The target is a WXG100 family type VII secretion target from Clostridium: MWGEEGTIKFDYDSVQKAYTTMHKIYDEAAKVLEKLVQDSKNAEEKMKGQYRGAYSDKSEDIFKELKKSIENINKLSKKVEETSKDFLKQDMILADLYGKSE

The starting binder is a nanobody (VHH), numbered sequentially along its chain: QVQLVESGGGLVQAGDSLRLSCAASGRTSSLDVVAWFRQAPGKEREFVAAIRTKTGSTYYADSVRGRFTISKDNAKNTVNLRMNSLKSEDTAIYYCAADLQFREDTVSDPEEYFYWGQGTQVTVSS

A model of the two together, with the target as the first chain:
Amino acid sequence: MWGEEGTIKFDYDSVQKAYTTMHKIYDEAAKVLEKLVQDSKNAEEKMKGQYRGAYSDKSEDIFKELKKSIENINKLSKKVEETSKDFLKQDMILADLYGKSE
Amino acid sequence: QVQLVESGGGLVQAGDSLRLSCAASGRTSSLDVVAWFRQAPGKEREFVAAIRTKTGSTYYADSVRGRFTISKDNAKNTVNLRMNSLKSEDTAIYYCAADLQFREDTVSDPEEYFYWGQGTQVTVSS
Repeated sequence: MWGEEGTIKFDYDSVQKAYTTMHKIYDEAAKVLEKLVQDSKNAEEKMKGQYRGAYSDKSEDIFKELKKSIENINKLSKKVEETSKDFLKQDMILADLYGKSE
Repeated sequence: QVQLVESGGGLVQAGDSLRLSCAASGRTSSLDVVAWFRQAPGKEREFVAAIRTKTGSTYYADSVRGRFTISKDNAKNTVNLRMNSLKSEDTAIYYCAADLQFREDTVSDPEEYFYWGQGTQVTVSS
């Protein structure tokens, strides 16, 4: 449900949809990474000698960077979720205090 | 999606034993290594032990070698950490971690692990 125009209300529903979508994107990216790593291992097993070693070193670096990028999506999603819930908690505290003022 | 759930933490006395379990679910066949890390308040995450899922080879931090044993149960998709002769310095949150690639030279580096559990508290009182 949308908040009314002119309220101080943070749009918690839209933010929740956003971080939920980020969680889904993270999971799909993790699935792709898993397949890429497996396909890379299969390709490496068919290589020989110096080419195998060079491939292993390069692919290791690439996958490490991919893991970092995918984990950044997860971290952002959790940060947005945490921040949204903190704002809701503060709004509830302030609403309670304001409602008791004389 | 791969999920890791730790269990078995608690409050124990120095000298006691405790068994932690890490239950893995989802796309677990892609996991090549499972490890335990721990983090005490105000400290960085520290490597404890690891097991290579395909070979069963085990790796230990020097601080726990001879006291802790990591093992796997393939039927239950669990990795267990048996902790004997516990000391107050073993007090920490213990995390299960797993990765798609095993590398012996970076097995102790938490940045090399893609999947993480939420952790389980172990408190050792004197």

All structures and outcomes here come from computation, and none has been measured experimentally.

## Candidate 1

With Asp99Ser and Phe114Leu, both in CDR3, the nanobody is predicted to bind worse. In the starting design, Asp99 forms a salt bridge with target Lys67, and Phe114 rests against target Ala30, Leu33, Lys67 and Ile70. The candidate has no reliable pose, so its contacts are unknown, but serine lacks the charge and leucine covers less surface. The starting sequence remains the working design.

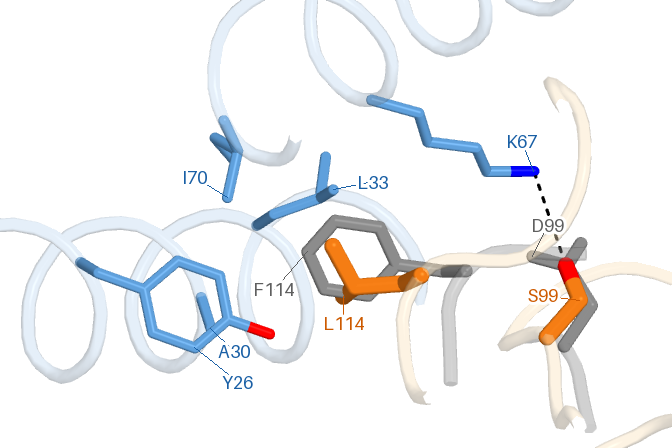
Phe114Leu and Asp99Ser near target Ala30, Leu33, Lys67 and Ile70, with old side chains gray, new ones orange and target residues blue. Dashes in these pictures mark polar contacts in a single prediction; some don't hold up in repeat predictions, and the text doesn't count them.

## Candidate 2

This candidate combines Ser30Gly in CDR1 with Leu100Met and Gln101Met in CDR3, and predicted affinity rises. Ser30 only grazes target Glu34, so glycine gives up little. Met100 keeps leucine's packing on target Leu33 and Val37 and its backbone hydrogen bond to Lys41, but loses Glu34. Met101 trades glutamine's contact with target Val37 for Glu60 and Phe63, while binder Phe114 gains target Tyr26. The new aromatic contacts may help, though no replacement is tested alone. All three enter the working design.

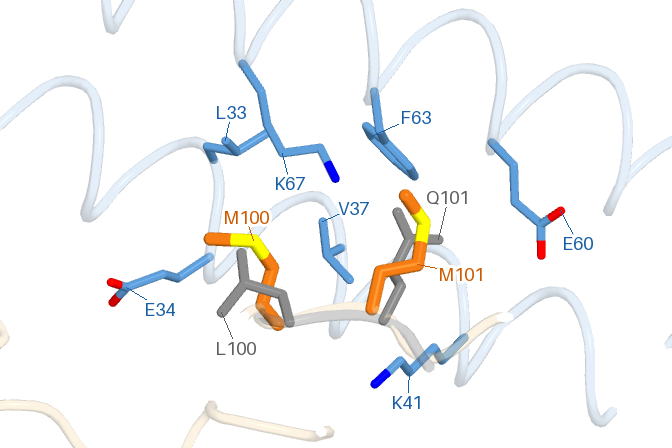
Leu100Met and Gln101Met with target Leu33, Val37, Lys41, Glu60 and Phe63.

## Candidate 3

Asp32Glu in CDR1, together with Asp99Tyr and Phe114Ile, gives a nanobody predicted to bind much worse. The two aspartates pair with target Lys41 and Lys67, respectively. Glutamate keeps the first charge, but tyrosine removes the second, and branched isoleucine may fit poorly where a flat ring lies. No dependable pose emerges to confirm this.

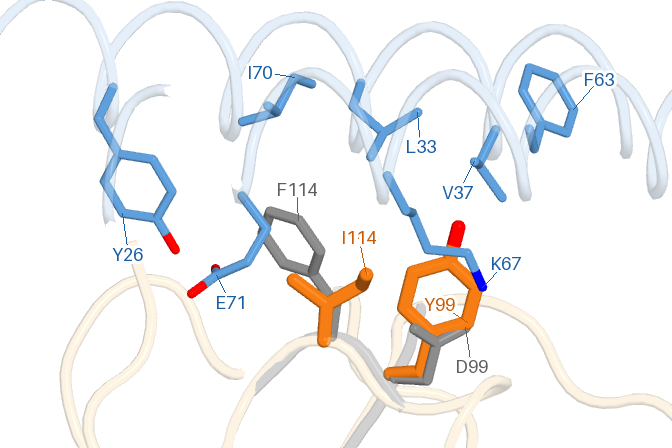
Phe114Ile and Asp99Tyr overlaid on the earlier pose, near target Tyr26, Leu33, Lys67 and Ile70.

## Candidate 4

Predicted affinity falls sharply with Met101Lys and Glu112Ile in CDR3. Lysine brings a charge to a position that packs against target Phe63, and isoleucine cannot keep Glu112's salt bridge to target Lys64. Either could be costly, but the binder's placement is too uncertain to tell.

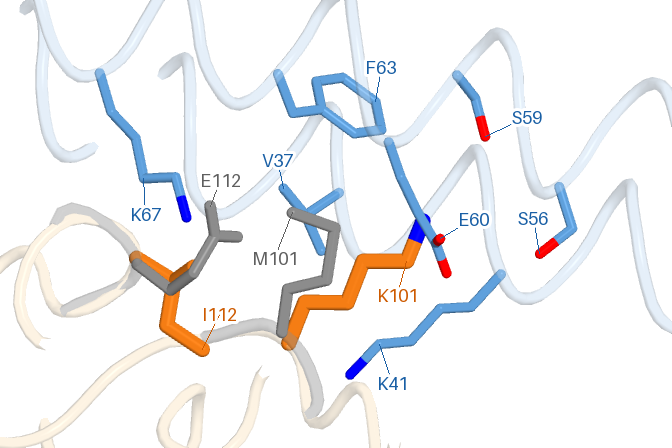
Met101Lys and Glu112Ile overlaid on the earlier pose, near target Glu60, Phe63 and Lys67.

## Candidate 5

With Gly30Asn and Met100Trp, the nanobody is predicted to bind better. Where glycine has no stable contact, Asn30 hydrogen-bonds to target Glu34 and packs against it and Gln38. Trp100 keeps methionine's contacts and adds target Glu34. A neutral amide suits a carboxylate partner, and a broad indole can cover both the hydrophobic side chains and the stem of the glutamate.

Elsewhere, binder Arg103 gains hydrogen bonds to target Ser56 and a salt bridge to Asp57. Binder Gln1 and Arg27 lose polar contacts with target Asp27, and Met101 leaves target Glu60. Both replacements join the working design.

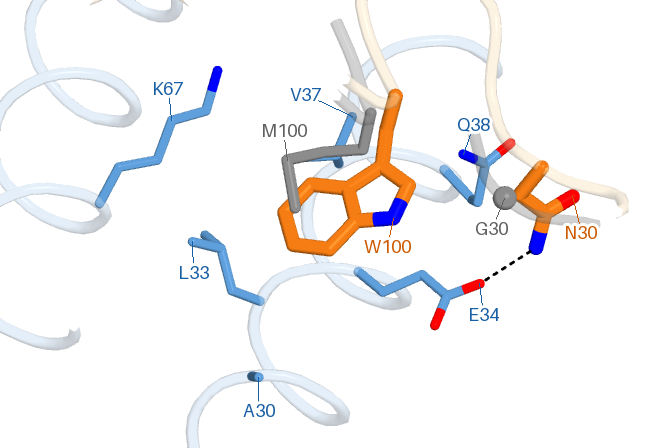
Met100Trp and Gly30Asn with target Leu33, Glu34, Val37 and Gln38.

## Candidate 6

The replacements are Asn30Arg, Asp32Pro and Trp100Leu, and predicted affinity drops steeply. Proline removes the charge facing target Lys41 and may distort CDR1, while leucine offers less surface to target Leu33 and Val37. Arginine could in principle pair with target Glu34, but there is no trustworthy pose to show it.

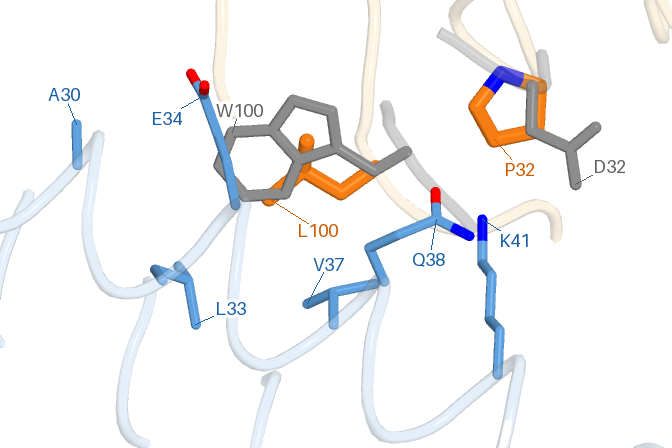
Trp100Leu and Asp32Pro near target Leu33, Glu34, Val37 and Lys41.

## Candidate 7

Combining Trp100Leu, Glu111Asp and Glu112Asp in CDR3 yields a candidate predicted to bind far worse. In the working design, Glu111 forms salt bridges with target Lys64 and Lys68, and Glu112 with Lys64. Aspartates keep the charge but may fall short of those partners. With the indole also gone and the pose unresolved, the cause stays open.

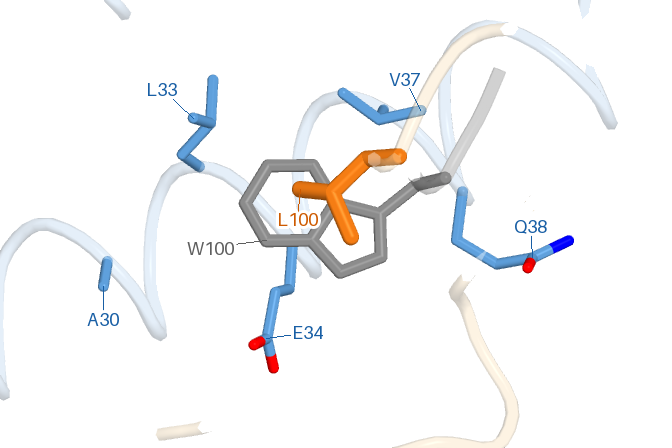
Trp100Leu beside target Leu33, Glu34 and Val37.

## Candidate 8

Asn30Ser and Trp100Leu restore two starting residues, and predicted affinity falls a long way. The candidate cannot be placed convincingly. Both side chains are smaller than those they replace, which suggests that the amide at target Glu34, the indole over Leu33 and Val37, or both, help hold the working design in position.

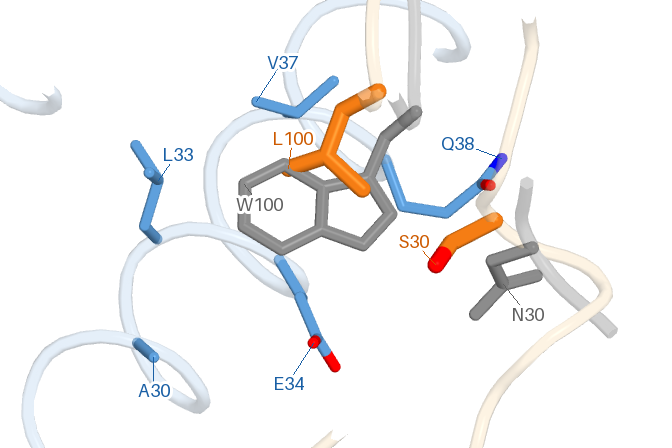
Trp100Leu and Asn30Ser near target Leu33, Glu34, Val37 and Gln38.

## Candidate 9

With Asn30Arg, Trp100Arg and Glu111Gly, the nanobody is predicted to bind much worse. Although target Glu34 is nearby, arginine at binder position 100 would put a charge against hydrophobic Leu33 and Val37. Glycine also gives up the salt bridges to target Lys64 and Lys68. These are inferences from the old contacts, since no clear pose results.

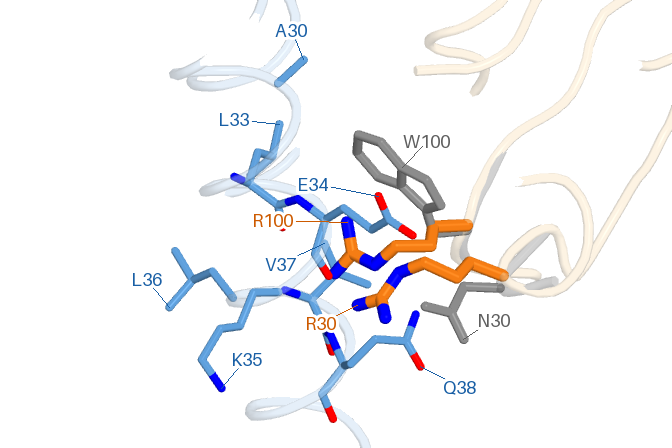
Trp100Arg and Asn30Arg overlaid on the earlier pose, near target Leu33, Glu34, Val37 and Gln38.

## Candidate 10

Three CDR3 replacements, Asp99Tyr, Arg103Tyr and Glu112Ile, lower predicted affinity greatly. Each removes a charge with a partner on the target: Asp99 pairs with Lys67, Arg103 with Asp57 and Glu60, and Glu112 with Lys64. Losing them together may be why the binder finds no settled position.

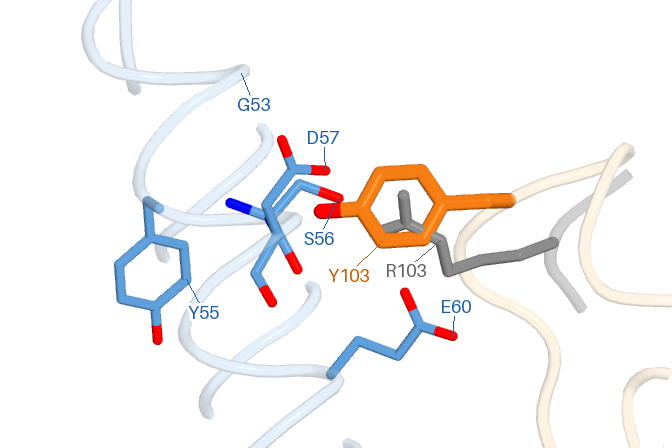
Arg103Tyr overlaid on the earlier pose, near target Ser56, Asp57 and Glu60.

## Candidate 11

Arg27Ile and Asp32Thr both lie in CDR1, and the pair is predicted to bind far worse. The old residues make that loop's two salt bridges, to target Glu34 and Lys41. Short, neutral side chains can supply neither, a plausible reason for the poorly defined complex.

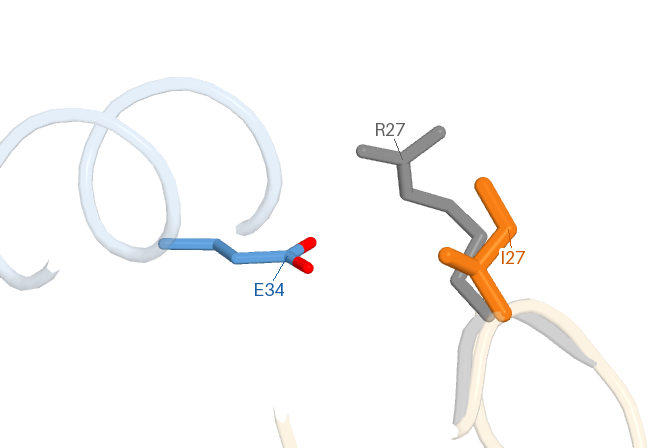
Arg27Ile overlaid on the earlier pose, beside target Glu34.

## Candidate 12

Predicted affinity falls heavily with Asn30Asp, Arg103Leu and Glu111Thr. The binder adopts a different pose, in which Asp30 and Thr111 make no lasting target contact. Leu103 lies against target Phe63 and Lys64 in place of arginine's polar network with Ser56, Asp57 and Glu60. Repulsion between Asp30 and target Glu34 may also disfavor the old arrangement.

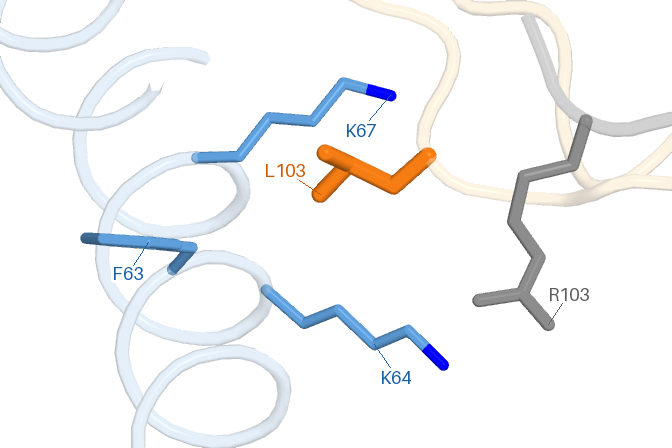
Arg103Leu with target Phe63, Lys64 and Lys67, the old binder overlaid on the new pose.

## Candidate 13

Val34Met in CDR1, with Met101Gln and Glu112Trp in CDR3, is predicted to bind better. Glu112 bridges to target Lys64 but sits close to the like charge of Glu60. Trp112 gives up the bridge, removes that repulsion and packs across target Glu60, Phe63 and Lys64, keeping the backbone hydrogen bond to Lys67. The long stems of these charged residues, together with Phe63, make a reasonable bed for an indole.

Gln101 keeps target Val37 and exchanges Phe63 for Lys41, and binder Arg103 loses its bridge to target Asp57. Neither residue at binder position 34 contacts the target steadily, so contacts cannot explain any effect there. The tryptophan is a plausible contributor but is not isolated, and all three replacements pass into the working design.

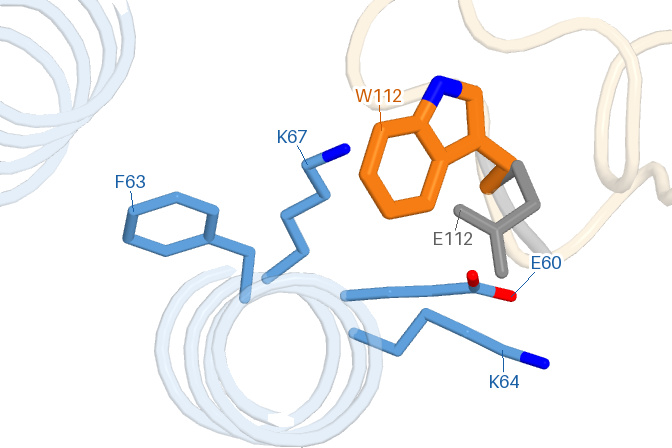
Glu112Trp with target Glu60, Phe63, Lys64 and Lys67.

## Candidate 14

With Asn30Ala, Asp32Glu and Trp112Phe, predicted affinity drops markedly. Ala30 still touches target Glu34 but loses the hydrogen bond and the contact with Gln38. Phe112 keeps target Glu60 and Lys64 but no longer reaches Phe63. Glu32 preserves the salt bridge to target Lys41, although binder Trp100 and Gln101 lose their contacts with that lysine. New polar contacts from binder Gln101 to target Glu60 and binder Glu111 to target Lys64 apparently do not compensate.

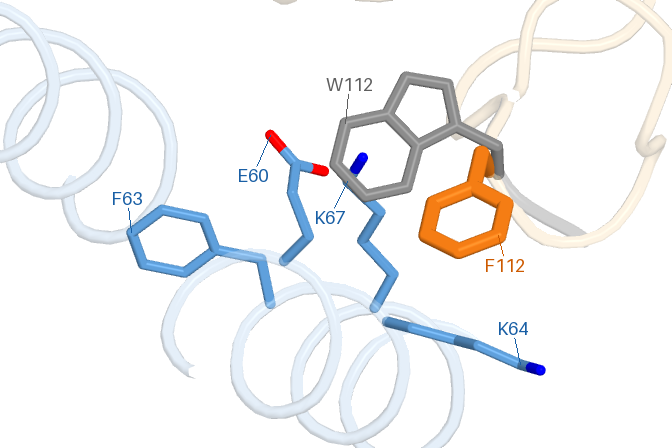
Trp112Phe with target Glu60, Phe63, Lys64 and Lys67.

## Candidate 15

A candidate carrying Arg27Met, Asn30Asp and Phe114Val is predicted to bind much worse. Target Glu34 loses a positive partner and would face a negative one. Valine is also probably too small to span target Tyr26, Ala30, Lys67 and Ile70 as phenylalanine does. No credible pose is available to separate these effects.

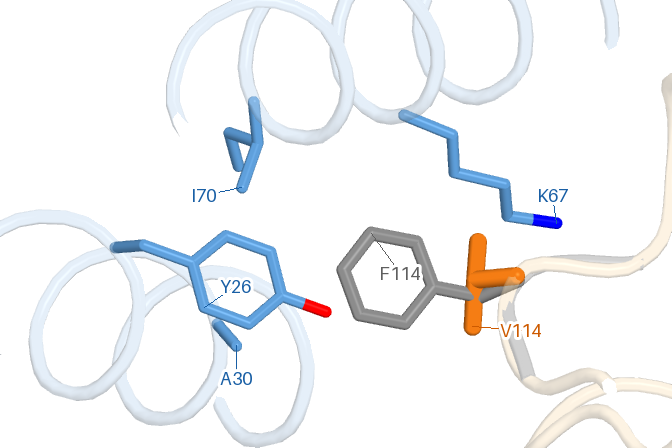
Phe114Val overlaid on the earlier pose, near target Tyr26, Ala30, Lys67 and Ile70.

## Candidate 16

Arg27Asp and Asp99Asn bring a large fall in predicted affinity. The first reverses the charge that pairs with target Glu34, and the second neutralizes the one that pairs with target Lys67. The binding geometry is uncertain, so nothing shows that Asp27 on the binder can use nearby target Lys31 instead.

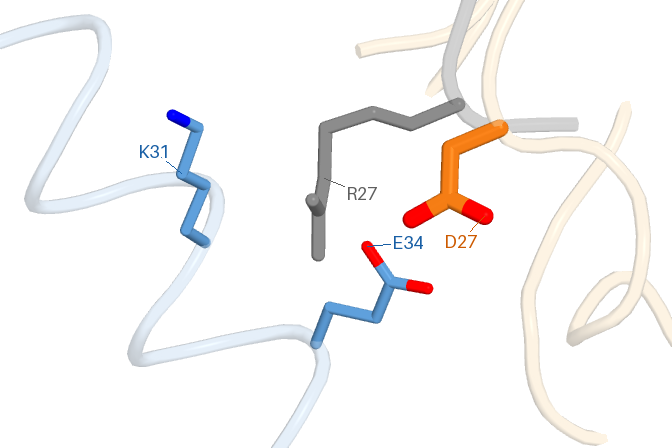
Arg27Asp beside target Lys31 and Glu34.

## Candidate 17

With Arg27Asp, Asp32Phe and Trp100Tyr, the nanobody is predicted to bind far worse and has no well-supported pose. Both CDR1 salt bridges, to target Glu34 and Lys41, lose the charges they need. That could be enough by itself, so this says little about whether tyrosine can stand in for Trp100.

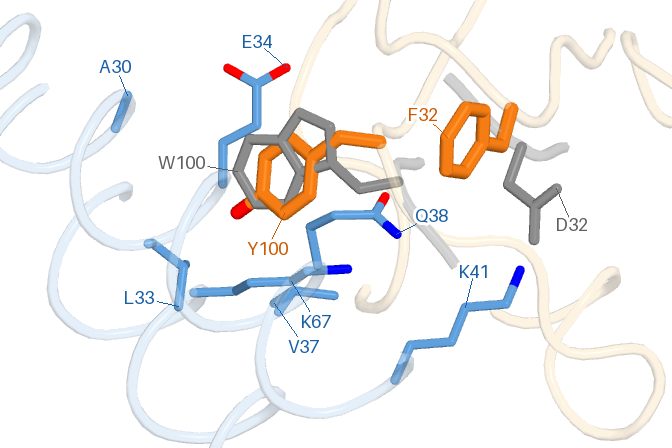
Trp100Tyr and Asp32Phe near target Leu33, Glu34, Val37 and Lys41.

## Candidate 18

Predicted affinity declines steeply with Arg27His, Asn30Lys and Phe114Tyr. Histidine is shorter than arginine and mostly neutral, and lysine replaces the amide bonded to target Glu34. Tyrosine adds a hydroxyl in the largely nonpolar site around target Ala30 and Ile70. The modelled complex is too doubtful to single out one cause.

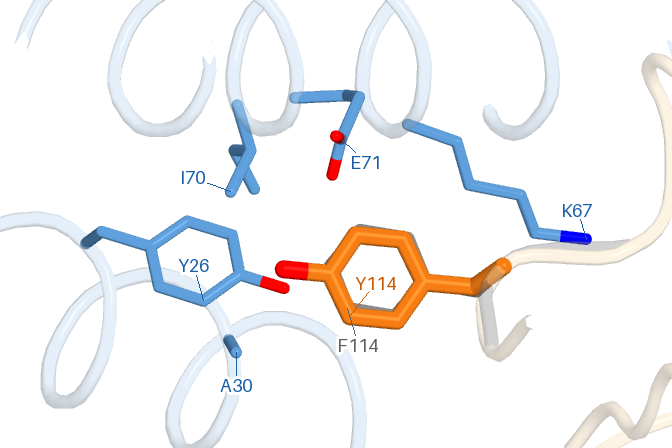
Phe114Tyr overlaid on the earlier pose, near target Tyr26, Ala30, Lys67 and Ile70.

## Candidate 19

The nanobody with Arg27Leu and Arg103His is predicted to bind much worse. Leu27 merely brushes target Glu34, losing the salt bridge and the packing on Lys31. His103 hydrogen-bonds to target Glu60 and packs on it, but loses the salt bridge and all contact with Ser56. Binder Glu111 regains target Lys64, yet the result suggests that arginine's reach and charge matter at one or both positions.

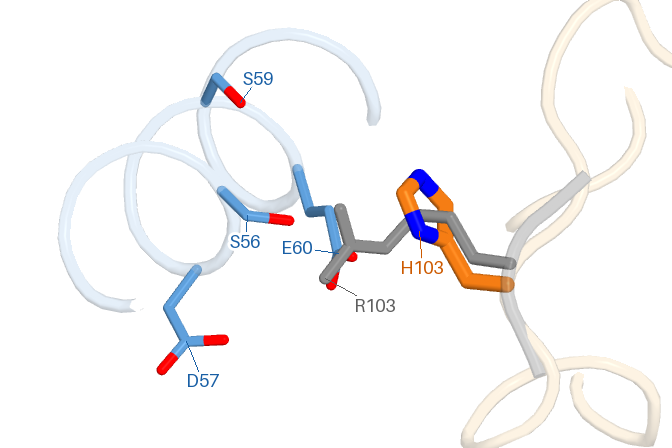
Arg103His with target Ser56, Asp57 and Glu60.

## The final design and what the target wants

Candidate 13 is the best overall, with a confidently modelled interface, and is predicted to bind far better than the start. Its net replacements are Ser30Asn, Val34Met, Leu100Trp and Glu112Trp.

Its sequence is: QVQLVESGGGLVQAGDSLRLSCAASGRTSNLDVMAWFRQAPGKEREFVAAIRTKTGSTYYADSVRGRFTISKDNAKNTVNLRMNSLKSEDTAIYYCAADWQFREDTVSDPEWYFYWGQGTQVTVSS

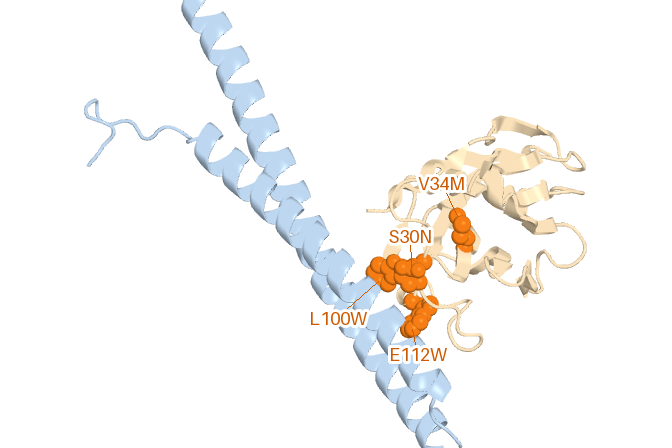
The final complex, with the target pale blue, the binder pale orange and side chains that differ from the start as orange spheres.

The predictions favor three large aromatic side chains in CDR3, laid against the target's helices. Trp100 covers target Leu33, Glu34 and Val37, Trp112 covers Glu60, Phe63 and Lys64, and Phe114 sits among Tyr26, Ala30, Lys67 and Ile70.

Around them, the predictions favor matched polar partners. Binder Arg27 and neutral Asn30 engage target Glu34, and Arg103 reaches target Ser56 and Glu60. Binder Asp32, Asp99 and Asp109 pair with target Lys41, Lys67 and Lys64, respectively. Position 101 accommodates glutamine or methionine.

Avoid shrinking the aromatics, removing the charges at binder positions 27, 32, 99 and 103, or placing an acid opposite target Glu34. The salt bridge from position 112, beside target Glu60, appears expendable when tryptophan packing takes its place. Since every candidate changes several residues, these preferences are better supported as a pattern than at any single position.